Mutations in a minibinder against an Eisenbacteria SRPBCC domain-containing protein

The target is an SRPBCC domain-containing protein from Eisenbacteria bacterium.

Target sequence: MSTPPATQVRVTRRFASPPERVFDTWLDPQRARTFLFSTPAGEIVRAEIDPRVGGTFRIVDRRQGKDVEHVGTYLELERPRRIAFEYSADHSDRSRVSLDVVPSGSGSGVTLIHELHPKWADFAERAHAAWTMMLEKLAATLGEGAPGAGGSPSRAA

Starting minibinder sequence: QKSRKEKLAEVAKKLVKLFESMAEKNPDLIKELFKNGYDLDYMIILVAHEEGESLSDEEVEEVKEIFLEALGEADPELKEAFEEYLKQ

Folding the sequences together gives this model.
Amino acid sequence: MSTPPATQVRVTRRFASPPERVFDTWLDPQRARTFLFSTPAGEIVRAEIDPRVGGTFRIVDRRQGKDVEHVGTYLELERPRRIAFEYSADHSDRSRVSLDVVPSGSGSGVTLIHELHPKWADFAERAHAAWTMMLEKLAATLGEGAPGAGGSPSRAA
Amino acid sequence: QKSRKEKLAEVAKKLVKLFESMAEKNPDLIKELFKNGYDLDYMIILVAHEEGESLSDEEVEEVKEIFLEALGEADPELKEAFEEYLKQ
């Protein structure tokens, strides 16, 4: 029996920061708490990261007095170019996420791929928006661009 | 040119279609979505972002009202269940 095919969500973004800064910022709990798994109305209240293959993380977003716990395990860490992990939020199915970071001029090109379980196929557009907003916050954490720079790309006519 | 009010209604309409589709396929997914922190306010913000819009808090509340009214017209039982989810 074959495993059902995953639904892929792919988000790209350019950063002015070099790959090493992007990679290290993602894995630094003090910096990651400003963007990773955060939501517009929420606040990250716990950020624990063991940045090694097989290491775990726990990042808790509190919104309106309710906590959502994101826990996961790092599958690949190839500084500065690749982070891959699996994670779940509050007992959800585990899913795989990879982040590829490549040089782009003096900065970086980032590609994030989230492999959703097929039952979440209708959610793919929301997952795309959620990661896009999260990468906008990462840019702010890195000290790049106005808050709207990543959040208002012209939609193609 | 769409008015601001028409844009908010489109966000609400997209949410109705999404939740009706999820309920038809597997109604437990709606409960799981909320447990994962994708409550109605956040879902509204995400769908608006897909449409290129950044909503004020007041606009989020307006979309919520439009959504619940439209859902009640389309599927009153789903609206009632949805309102119970919002209390949790």

All structures and changes in binding described here come from computation, not from measurement.

The first variant combines L29R and L46G, and its predicted binding is far weaker than that of the starting design. Originally, binder Leu29 in helix 2 rests against target Lys119 and Trp120, while Leu46 in helix 3 lies over target Arg126, Ala129 and Ala130. The variant cannot be placed reliably on the target. A positive charge near Lys119 and a missing side chain in helix 3 are both plausible causes.

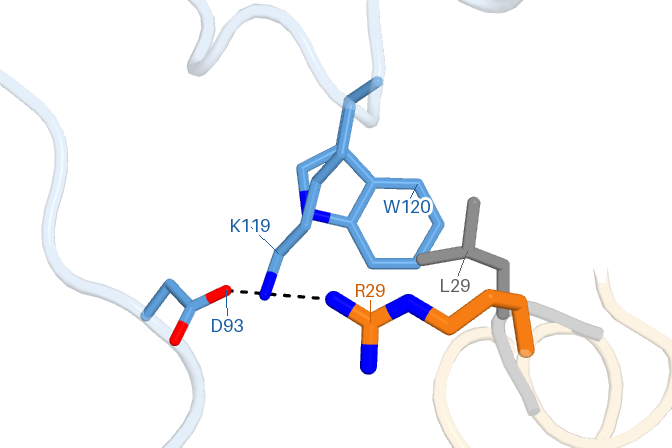
L29R near target Asp93, Lys119 and Trp120, with the old side chain in gray, the new one in orange and target residues in blue. Only one of the repeated predictions is pictured each time, with dashes for its possible hydrogen bonds; the discussion ignores those that don't recur across predictions.

L29A alone is expected to reduce affinity greatly. Again, no dependable complex emerges. Alanine adds no charge but has much less reach than leucine, which suggests that hydrophobic bulk against target Lys119 and Trp120 matters in itself.

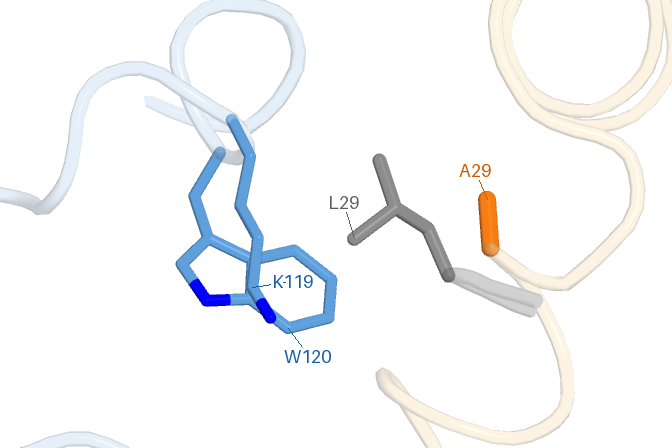
L29A with target Lys119 and Trp120.

The variant carrying Q1H and N36M is a better predicted binder and becomes the current lead. Binder position 1 has no lasting contact with the target as either residue. In helix 2, Asn36 touches target Ala89, whereas Met36 also reaches Ser92 and Trp120. A longer, flexible, nonpolar side chain could suit the tryptophan ring, although neither mutation is tested alone.

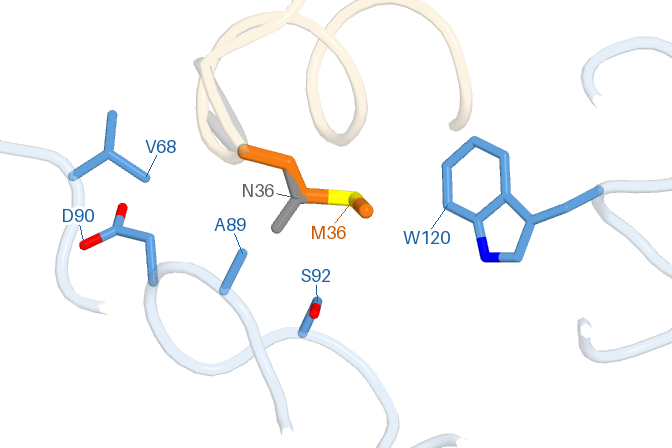
N36M with target Val68, Ala89, Asp90, Ser92 and Trp120.

With L18N, L33F, K35R and L46I together, predicted binding is much weaker. In the current lead, Leu18 in helix 1 meets target Asp122, Leu33 in helix 2 sits against target Trp120 and Phe123, and Lys35 only grazes target Val68 and Asp90. The variant has no trustworthy bound arrangement. Replacing interface leucines with polar, larger and branched side chains may spoil the fit, but the individual effects cannot be separated.

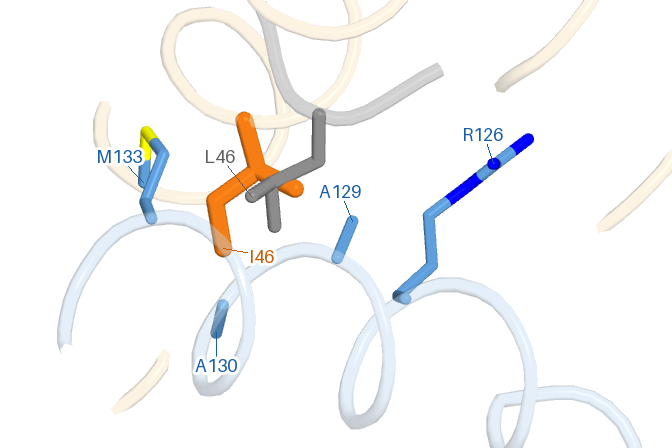
L46I with target Arg126, Ala129, Ala130 and Met133.

Pairing Y38L with L46I also gives a far poorer predicted binder. Binder Tyr38, in the loop between helices 2 and 3, lies against target Phe123, and leucine does not sustain this aromatic contact. Ile46, which branches closer to the backbone than leucine, keeps target Arg126 and Ala130 but loses Ala129. Binder Met36 also parts from target Ala89, and binder Glu50 from target Glu125. Side-chain shape appears to matter, though either mutation could be responsible.

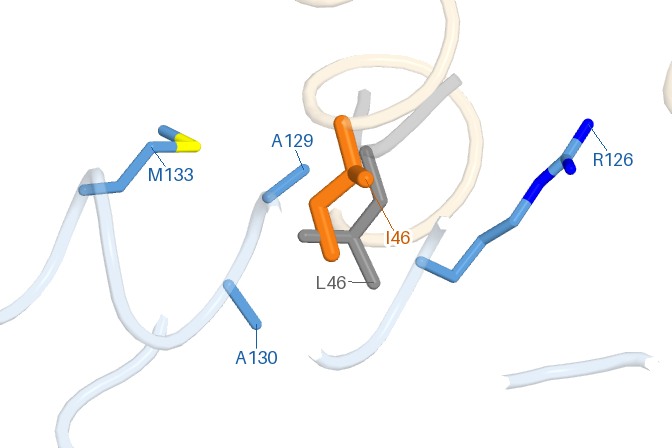
L46I beside target Arg126, Ala129, Ala130 and Met133.

E50D is expected to enhance affinity and is carried into the current lead. Binder Glu50, in helix 3, forms a salt bridge with target Arg126, hydrogen-bonds to its backbone and leans on target Glu125, Arg126 and Ala129. The shorter Asp50 keeps the salt bridge but gives up the hydrogen bond and the packing. It also remains near the like charge of Glu125, so the contacts do not readily explain the gain.

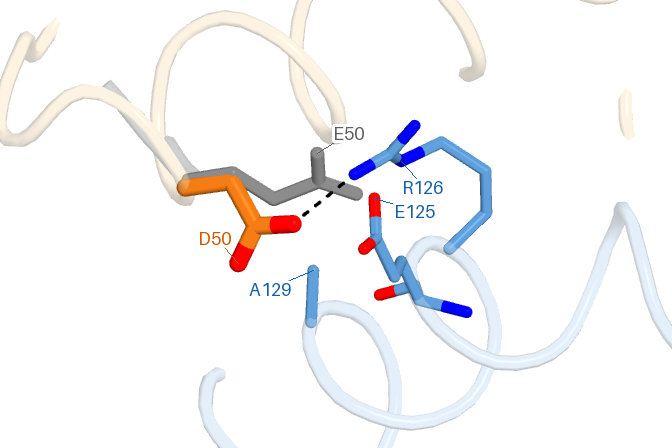
E50D with target Glu125, Arg126 and Ala129.

Predicted binding is weaker with D50L. Leucine settles against target Glu125, Arg126 and Ala129 and removes the charge repulsion, but it cannot form the salt bridge. Binder Met43 also loses contact with target Arg126, and binder His49 loses its hydrogen bond to target Glu136. Pairing with the arginine seems to be worth more here than added nonpolar contact, and Asp50 is retained.

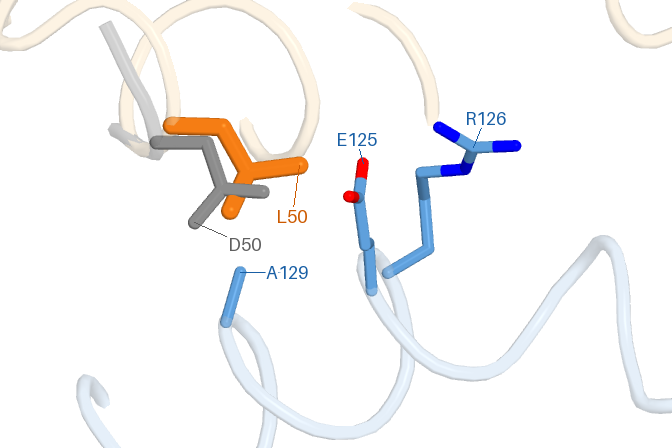
D50L with target Glu125, Arg126 and Ala129.

The combination of E32D, D39E, I45P and D50Y is expected to reduce affinity sharply. In the current lead, binder Glu32 pairs with target Lys119 and touches Trp120, binder Asp39 pairs with target Arg63, and binder Ile45 contacts target Pro40 and Met133. The model finds no convincing placement for the variant. Proline may distort helix 3, tyrosine removes the charge facing target Arg126, and the acid swaps alter the reach of their salt bridges, so no single cause stands out.

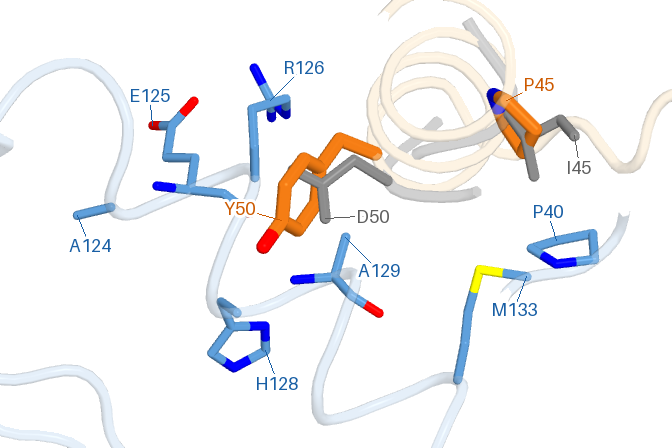
D50Y and I45P, with the variant laid onto the earlier design's pose, near target Pro40, Ala124, Glu125, Arg126, His128, Ala129 and Met133.

S21Y with D41N yields a much poorer predicted binder. Ser21, in binder helix 1, hydrogen-bonds to target Asp122, whereas Tyr21 merely rests against it, and binder Leu18 loses its own contact with that aspartate. In helix 3, the marginal contact of Asp41 with target Gln64 disappears with asparagine. A bulky ring may be a poor substitute for a small hydrogen-bond donor, but D41N could also contribute.

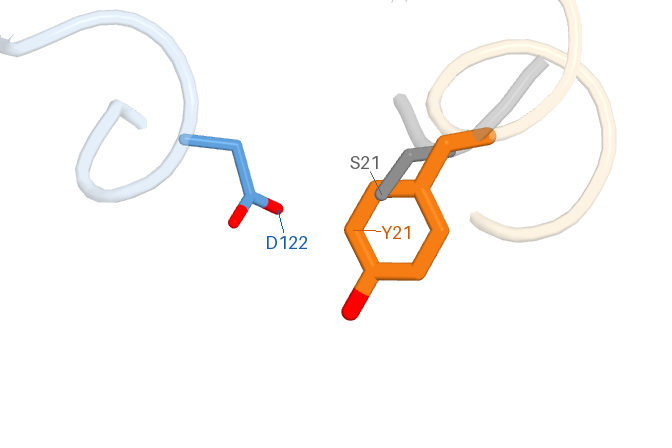
S21Y with target Asp122.

Predicted binding is stronger for the variant with K13E, L18F, D50E and F82L, which becomes the current lead. Binder positions 13 and 82 make no persistent target contact before or after. Leu18 touches target Asp122 and Arg126, while Phe18 touches Asp122 and Phe123, adding an aromatic pairing. The restored Glu50 keeps its salt bridge and regains the hydrogen bond to the backbone of target Arg126. Elsewhere, binder Asp41 gains a hydrogen bond to target Gln64 and binder Tyr42 meets target Arg63, although binder Glu32 loses its salt bridge and binder Lys14 approaches the like charge of Arg126. Phe18 is an attractive explanation, but its effect is not isolated.

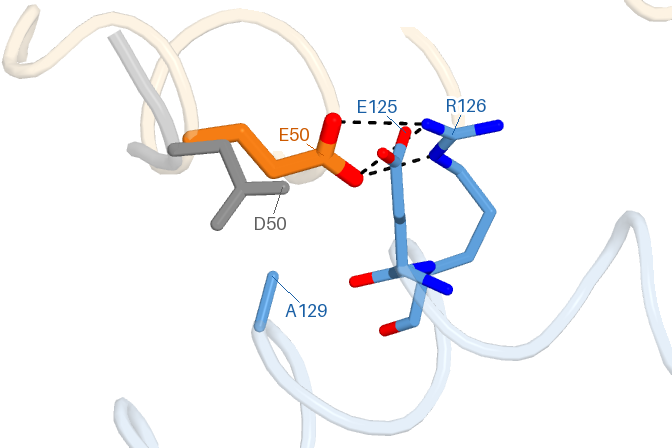
D50E with target Glu125, Arg126 and Ala129.

L33R is expected to reduce affinity substantially. Arginine still contacts target Trp120 and Phe123, but brings a charge into an aromatic patch where leucine is probably easier to bury. The interface also rearranges: the hydrogen bond from binder Ser21 to target Asp122 and the salt bridge from binder Asp39 to target Arg63 are lost. Gains elsewhere, including the return of the salt bridge between binder Glu32 and target Lys119, evidently do not compensate.

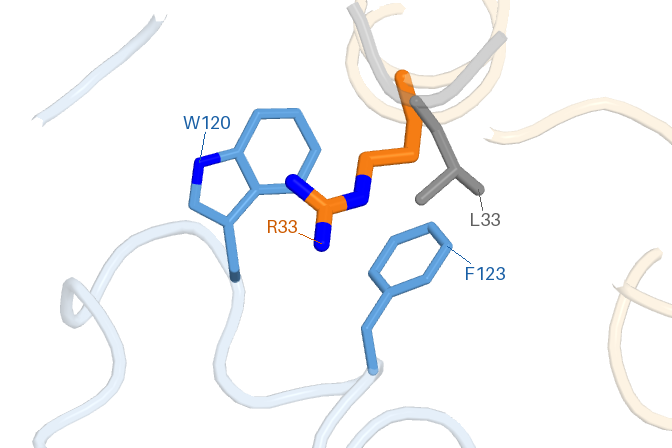
L33R with target Trp120 and Phe123.

When F18L is combined with G37P, predicted binding is far weaker. Leu18 trades target Phe123 for Arg126. Pro37, in the loop after binder helix 2, preserves the backbone hydrogen bond to target Arg63 and touches target Ala89. However, binder Met36 loses target Ala89 and Ser92, and binder Met43 loses Arg126. Proline may restrict a loop that needs the freedom of glycine, though the lost aromatic contact may share the blame.

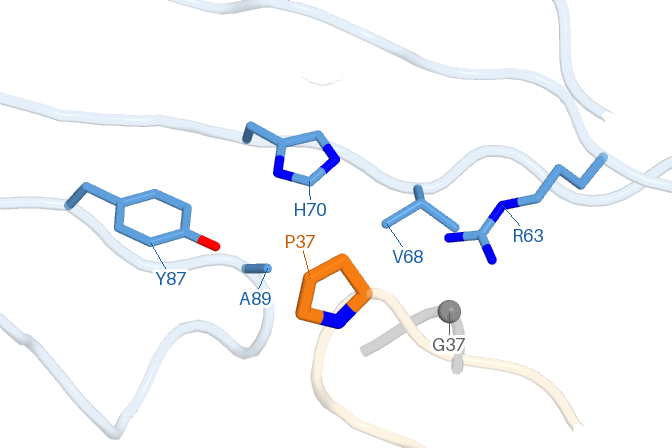
G37P with target Arg63, Val68, His70, Tyr87 and Ala89.

A variant with F18E, L29Y, Y42F and L46W is likewise a far poorer predicted binder, and its position on the target is uncertain. Glu18 would put an acid beside target Asp122, and Tyr29 and Trp46 would need more room than the leucines they replace. Phe42 lacks the hydroxyl of binder Tyr42, which lies against target Thr39, Pro40 and Arg63. Any of these could contribute.

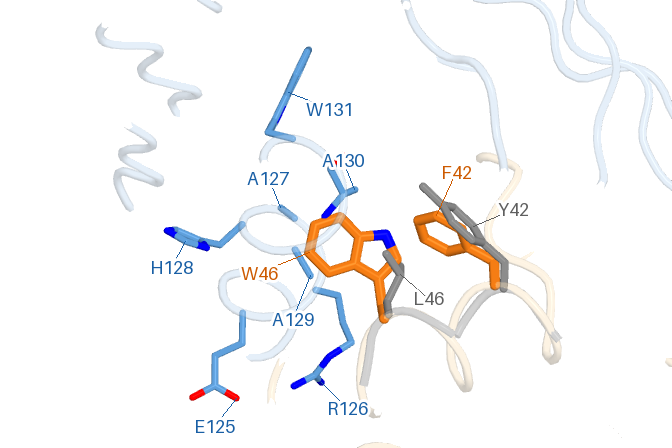
L46W and Y42F, with the variant laid onto the earlier design's pose, near target Glu125, Arg126, Ala127, His128, Ala129, Ala130 and Trp131.

D39I on its own makes predicted binding much weaker. Binder Asp39 forms a salt bridge from the loop to target Arg63, while isoleucine finds no steady partner. Despite some new contacts elsewhere, binder Ser21 loses its hydrogen bond to target Asp122 and binder Met36 leaves target Ser92. The charge pair probably helps hold the binder in position.

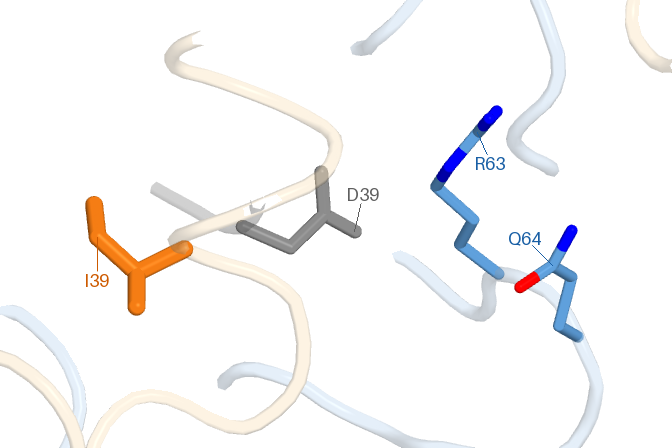
D39I with target Arg63 and Gln64.

Q88I leaves predicted binding essentially unchanged and is not adopted. The binder's C-terminal glutamine only brushes target Lys66, and isoleucine makes no consistent contact. Binder Glu50 gains a contact with target Ala129, with no evident benefit.

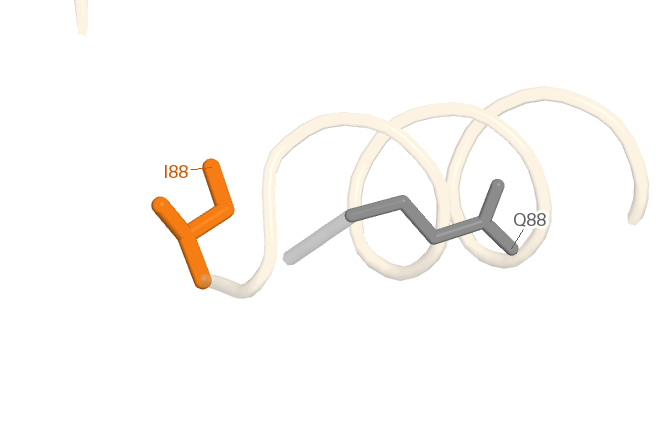
Q88I, with the old binder laid onto the new pose and no target residue close enough to be drawn.

The best design overall is the current lead, which differs from the start by Q1H, K13E, L18F, N36M and F82L. Its interface is modelled with confidence, and its predicted binding is far stronger than that of the starting design.

Final sequence: HKSRKEKLAEVAEKLVKFFESMAEKNPDLIKELFKMGYDLDYMIILVAHEEGESLSDEEVEEVKEIFLEALGEADPELKEALEEYLKQ

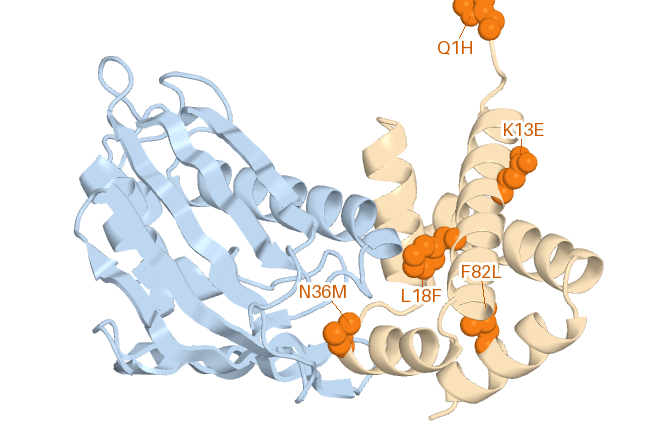
The whole final complex, with the target in pale blue, the binder in pale orange and side chains that differ from the start as orange spheres.

For this target, the predictions favor nonpolar cover over Trp120 and Phe123, together with acids facing Arg63 and Arg126. Single mutations give the clearest support for binder Leu29 and Leu33 at the aromatic patch, Asp39 opposite Arg63, and an acid at position 50 opposite Arg126. Aspartate is favored over glutamate there in the direct comparison, although the best design carries glutamate. Evidence from combined mutations is less direct, but is consistent with binder Phe18, Met36 and Tyr38 around the aromatic patch, a small donor such as Ser21 at target Asp122, a flexible Gly37, and Leu46 over target Ala129 and Ala130. The predictions argue against shrinking Leu29, putting a positive charge at position 33 or replacing the acids at 39 and 50 with hydrophobic residues, and more tentatively against proline at 37 or 45. The binder's C-terminal residue appears to matter little.